The target was a NIPSNAP protein from Pseudomonadota, or possibly one domain of it. Its binding site ran from a helix carrying Leu27, Arg28, Glu31 and Lys32, through a loop with Asp34, Arg36 and Pro37, to strands bearing Leu38, Phe40 and Ala57.

The binder was a nanobody of 125 residues. All the structures and binding effects described here were inferred by computation, and none was observed in an experiment.

Target sequence: MYVERCTYHCLPDRLPALLDRFRNDTLRLFEKHDFRPLGFFVTEFGQNRPELVYLLAWDSLDQRMAAWQAFRADPEWTVARKKSEEDGFLVDAMSNDILIPTDFSPIR

Starting nanobody: QVQLQESGGGLVQAGGSLRLSCAASGRTSGIIVSGWFRQAPGKEREFVAAINSDGDKTKYVDSVKGRFTISRDNSKNTVYLEMNSLKPEDTAVYYCGATRLGIFALVKGIGVAYWGQGTQVTVSS

Folding the sequences together gives this model.
């Protein structure tokens, strides 16, 4: 199993709008496209606030590639992203890391 | 803020059938997947079946495949479990659960945000 760590560095004062897009659109679209979210977190303390971090599980990197391609191509996603950014961008930087669980991880 | 109420449990002979219902009330718009779990005496709660909010994706534990059918009626905010060819091993308290994440999370037992109080199913031999 692979775990993808997705990190969104959110623009000042835009975190509520980013979280609303997840609540209203992104989580449903993740399920539609067979994404496997494990958890969603905001950085409570740190120099990179405001920040959203979430984890996705994958069986293979090919599965990951296909799921992201289908998600990005979905017109529902394009509409949701455009609507959420009518008053400006939400995120100024994104990173994605592919992790492998250790043998002592509860999720492996 | 979301309440789940199970109904339809009871006593049935082996080979018989039951239909369980899980009615949701409150702020249900954030629910992505609903499902059924069961807990036999002295055992841990186990996953039985799940259905997404659109009704087009389902998942079952292997021991119930071909015998149980999960379905939903969105006009009533209700999820159903039709249980056929019941066996004494199906005896348990059946719980409805709902998640804001997805089927994978529900099957793994992570991120279940809401639980019902359970309904007893007893299958006599």

Residues are numbered sequentially along each chain, not by an antibody scheme. Every mutation was made in the nanobody, and each design was built on the best design so far and compared with it.

The first design carried K57H in CDR2. Lys57 had formed salt bridges with the target's Glu31 and Asp34 and a hydrogen bond to the Glu31 backbone. The modelled interaction got much weaker, and the nanobody could not be placed reliably. Histidine is shorter than lysine and mostly uncharged at neutral pH, so it probably could not serve this acidic patch.

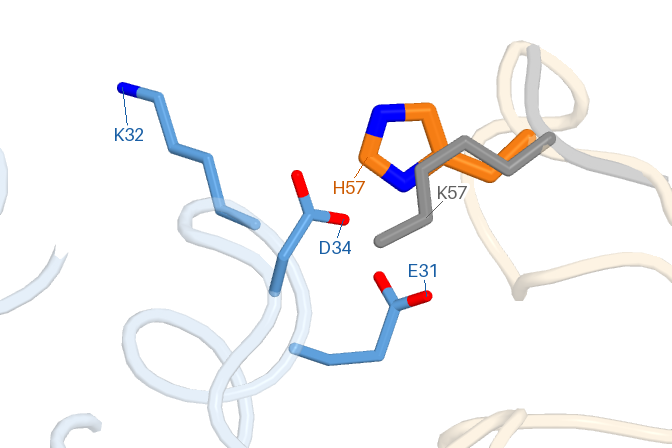
K57H, with the old side chain in gray, the new one in orange, and target residues Glu31, Lys32 and Asp34 in blue. These views use one predicted model apiece and draw its polar contacts as dashes; the discussion ignores those that don't recur across predictions.

F104W altered CDR3, where Phe104 lay against the target's Arg36, Leu38 and Ala57. The mutation was predicted to be tolerated, with no clear gain, and was not kept. Tryptophan touched the same residues, suggesting that either aromatic ring could cover this surface.

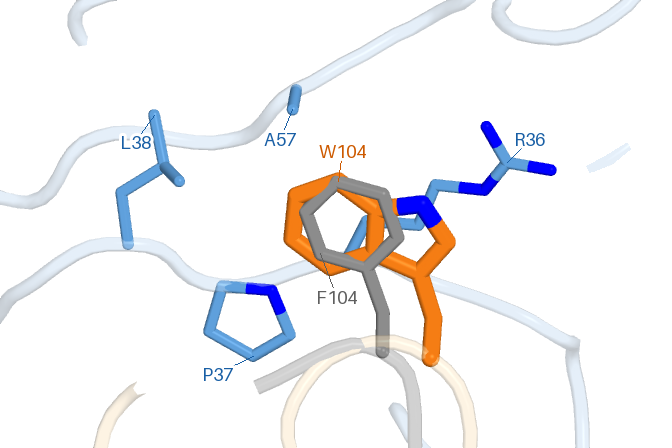
F104W with the target's Arg36, Pro37, Leu38 and Ala57.

In CDR1, I32L replaced an isoleucine that rested on Arg28 and Glu31 of the target helix. This design was predicted to bind more tightly and became the best design so far. Leucine kept those contacts and also reached the target's Leu27, perhaps because it branches farther from the backbone. Elsewhere in the nanobody, Asn52 gained a hydrogen bond to Glu31, the Ile103 backbone lost its bond to that residue, and Phe104 left Leu38. The benefit may therefore have involved a small repositioning as well as hydrophobic contact.

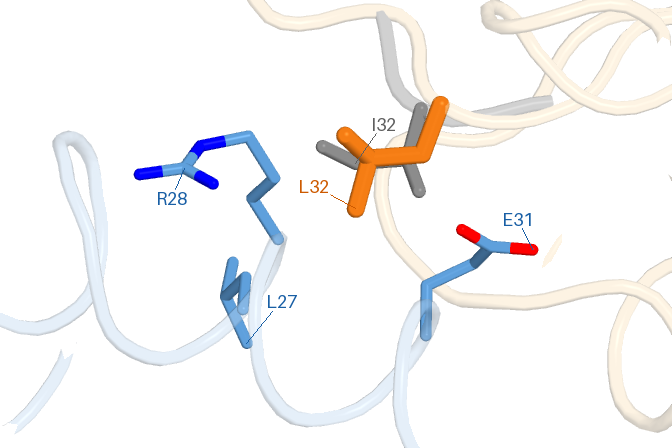
I32L with the target's Leu27, Arg28 and Glu31.

N52S shortened the CDR2 asparagine that now hydrogen-bonded to the target's Glu31. It was predicted to diminish binding. Serine only grazed the glutamate, and although the nanobody's Ile103 recovered its backbone bond to Glu31, this apparently did not compensate.

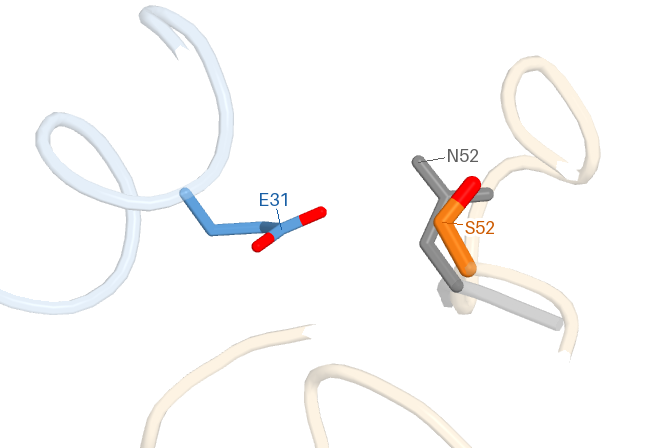
N52S with the target's Glu31.

S29D put a negative charge in CDR1, at a serine that had no lasting contact with the target. Predicted binding was essentially unchanged, and serine stayed. The aspartate also remained clear of the target, which probably explains the indifference.

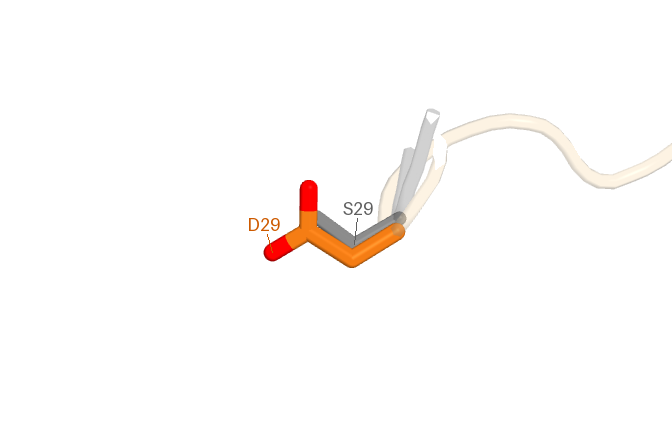
S29D, with no target residue near enough to show.

With F104V, a small branched side chain replaced the ring that touched the target's Arg36 and Ala57. The mutation was predicted to be severely damaging, and no dependable binding arrangement emerged. Valine is hydrophobic, but it probably offered too little reach and surface to stand in for the ring.

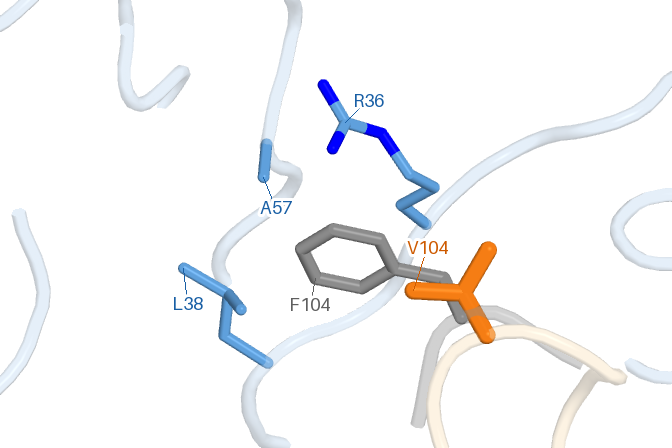
F104V with the target's Arg36, Leu38 and Ala57.

Next door in CDR3, A105Y enlarged an alanine that made no consistent target contact. The modelled interaction became far weaker, with the nanobody's position left uncertain. There may have been too little room for tyrosine, a reminder that a residue without contacts need not have open space around it.

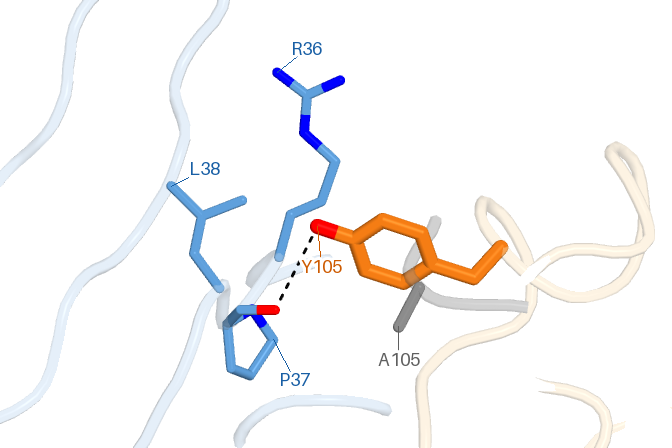
A105Y with the target's Arg36, Pro37 and Leu38.

F104D exchanged the ring lying on the target's Arg36 and Ala57 for a short acidic side chain. The design was predicted to bind more weakly. Aspartate still touched Arg36 but formed no salt bridge with it, and the Ala57 contact disappeared. An arginine can be a partner for packing as well as for charge, and here a broad, flat neighbor seemed to suit it better.

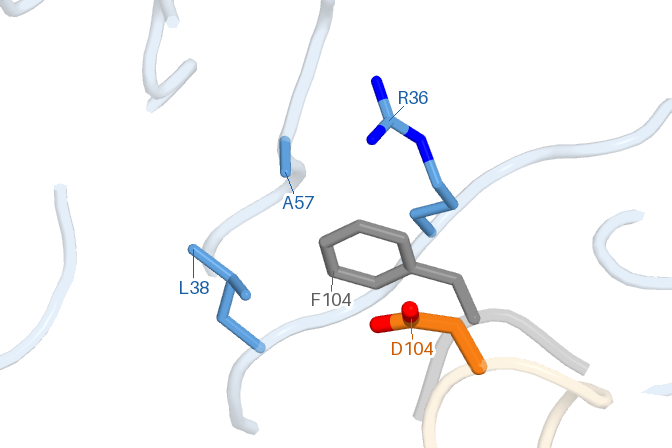
F104D with the target's Arg36, Leu38 and Ala57.

S53W introduced a large aromatic group in CDR2, where Ser53 had not steadily engaged the target. The predicted effect was neutral, and the mutation was left behind. Tryptophan found no steady partner either, so its extra surface presumably went unused.

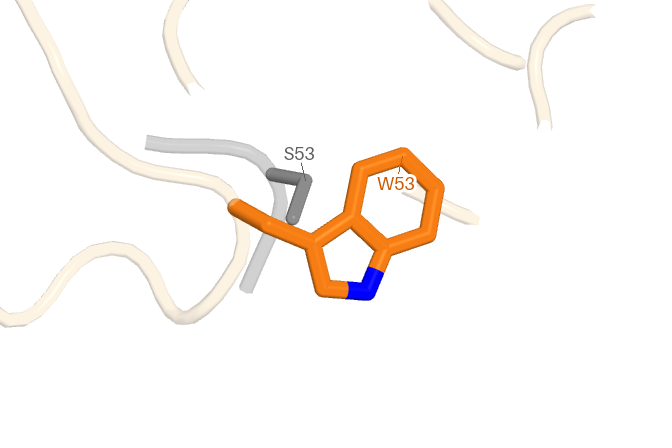
S53W, with no target residue in drawing range.

A105T gave the CDR3 alanine, which lacked a regular target partner, a hydroxyl and a methyl group. This was predicted to boost binding, and it joined I32L in the best design so far. Threonine hydrogen-bonded to the backbone of the target's Pro37. It was probably compact enough to fit where tyrosine could not, while bringing a donor within reach of the proline's carbonyl oxygen.

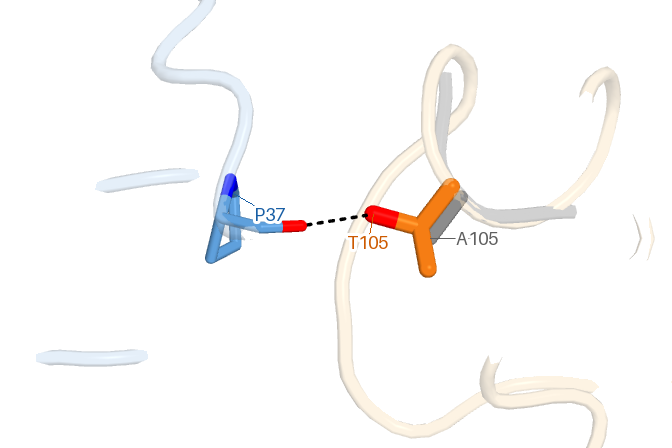
A105T with the target's Pro37.

N52Y placed a phenol ring where the nanobody's asparagine hydrogen-bonded to the target's Glu31. Predicted binding fell sharply, and the model gave no trustworthy placement of the nanobody. Tyrosine can donate a hydrogen bond, but its hydroxyl lies at the end of a rigid ring that was probably too long and bulky here.

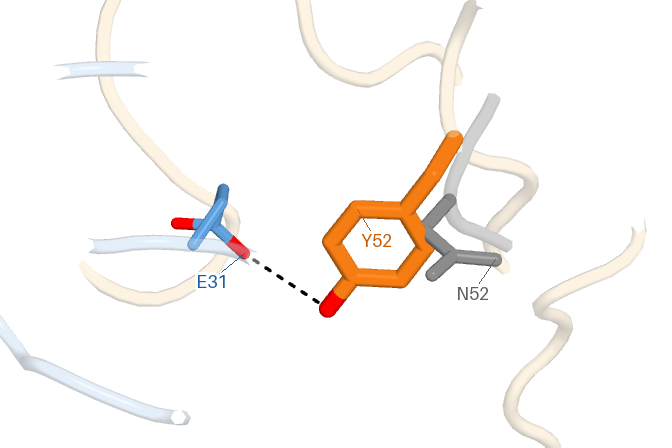
N52Y with the target's Glu31.

F104L substituted an aliphatic side chain for the aromatic one against the target's Arg36 and Ala57. The modelled interaction got weaker. Leucine touched Asp34 and Arg36 but missed Ala57. The nanobody also lost hydrogen bonds from Asn52 to Glu31 and from Lys57 to the Lys32 backbone, along with a contact from Ile110 to Leu38. Its Val33 settled against Glu31, while its Lys108 came close to the like-charged Arg36. These scattered changes suggested that the ring helped position the whole interface.

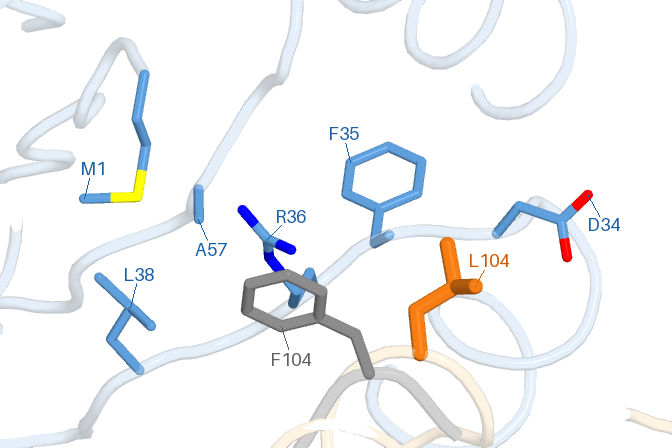
F104L with the target's Met1, Asp34, Arg36, Leu38 and Ala57.

In N52R, a long, positive side chain took the place of the neutral hydrogen-bond donor to the target's Glu31. The design was predicted to bind much more weakly. Arginine did form a salt bridge with Glu31, and the nanobody's Ile103 regained its backbone bond there. However, the nanobody's Leu32 lost contact with Glu31, and Lys57 lost both its salt bridge and its hydrogen bond to that residue. The arginine appeared to displace the glutamate's existing partners, so a new salt bridge had to be weighed against what it cost.

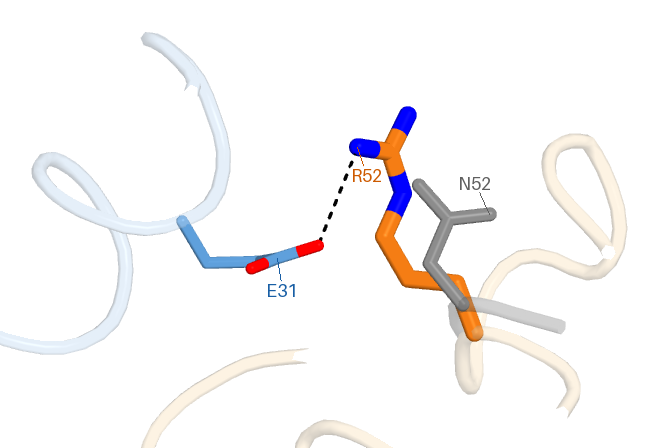
N52R with the target's Glu31.

F104W was then made in the nanobody carrying I32L and A105T, where Phe104 contacted the target's Arg36 and Ala57. It was predicted to be advantageous and was carried forward. Tryptophan spanned Met1, Arg36, Leu38 and Ala57 of the target, although the nanobody's Ile110 lost touch with Leu38. The same mutation had looked neutral in the starting design. The intervening mutations may have positioned the larger ring to reach Met1, but their separate roles were not tested.

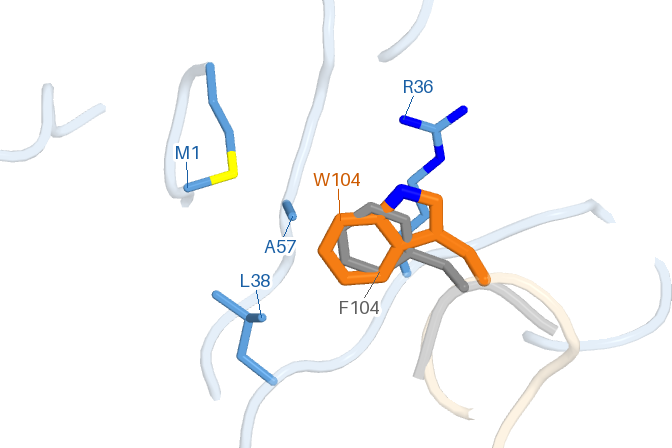
F104W with the target's Met1, Arg36, Leu38 and Ala57.

N52G removed the CDR2 side chain that hydrogen-bonded to the target's Glu31. A large loss of binding was predicted. Glycine scarcely reached Glu31, and closer contact from the nanobody's Val33 did not make up the difference. With both smaller and larger replacements faring worse, asparagine seemed to offer a suitable donor at a suitable length.

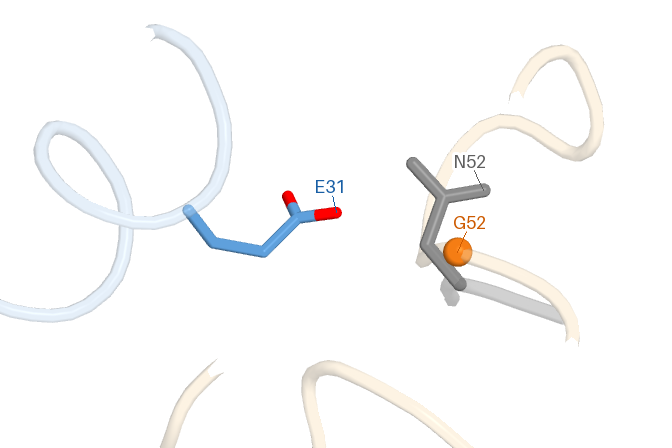
N52G with the target's Glu31.

V33P changed a CDR1 valine that only brushed the target's Glu31. The mutation was predicted to diminish binding greatly, leaving no credible docked structure. So light a contact hardly explained the loss. Proline restricts the backbone and lacks an amide hydrogen, so it may have distorted the chain beside the nanobody's Leu32.

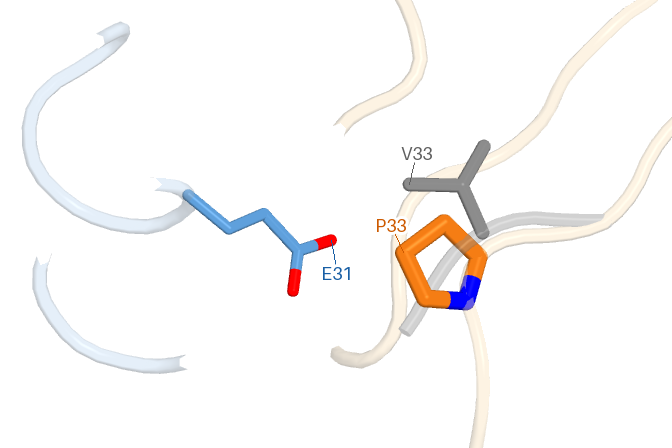
V33P with the target's Glu31.

W104Q put a flexible polar side chain in place of the tryptophan covering the target's Met1, Arg36, Leu38 and Ala57. The modelled interaction weakened drastically. Glutamine touched only Asp34 and Arg36. The nanobody's Val33 gained contact with Glu31, but Asn52 lost its bond to Glu31, Lys57 its bond to the Lys32 backbone, and Leu101 its contact with Pro37. As with leucine, giving up the ring seemed to loosen contacts well beyond this position.

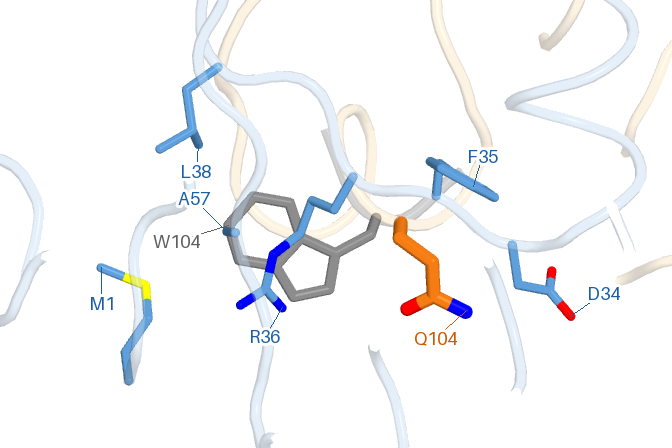
W104Q with the target's Met1, Asp34, Arg36, Leu38 and Ala57.

The best design overall combined I32L, F104W and A105T. It was predicted to bind far more tightly than the starting nanobody, although confidence in its modelled interface was only moderate.

Final nanobody: QVQLQESGGGLVQAGGSLRLSCAASGRTSGILVSGWFRQAPGKEREFVAAINSDGDKTKYVDSVKGRFTISRDNSKNTVYLEMNSLKPEDTAVYYCGATRLGIWTLVKGIGVAYWGQGTQVTVSS

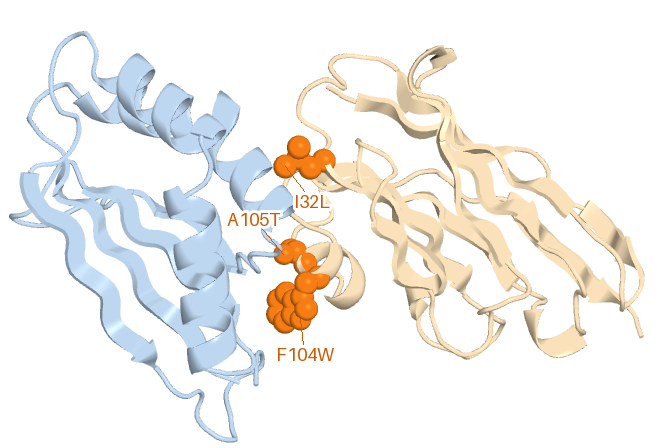
The final complex, with the target in pale blue, the nanobody in pale orange, and side chains that differ from the start as orange spheres.

The predictions favored a binder that surrounded the target's Glu31 without crowding it. That meant leucine at nanobody position 32, also reaching Leu27 and Arg28, asparagine at 52 as a hydrogen-bond donor, and lysine at 57 to pair with Glu31 and Asp34. In CDR3, they favored a large aromatic side chain at 104, with tryptophan covering the target's Met1, Arg36, Leu38 and Ala57, and a compact donor such as threonine at 105 for the Pro37 backbone. The nanobody's Leu101 added hydrophobic contact with Leu27 and Pro37, but was never varied.

The predictions argued against non-aromatic residues at 104, shorter or bulkier ones at 52, histidine at 57, tyrosine at 105 and proline at 33. Added charge at 29 or bulk at 53, both out of steady contact with the target, brought no predicted benefit.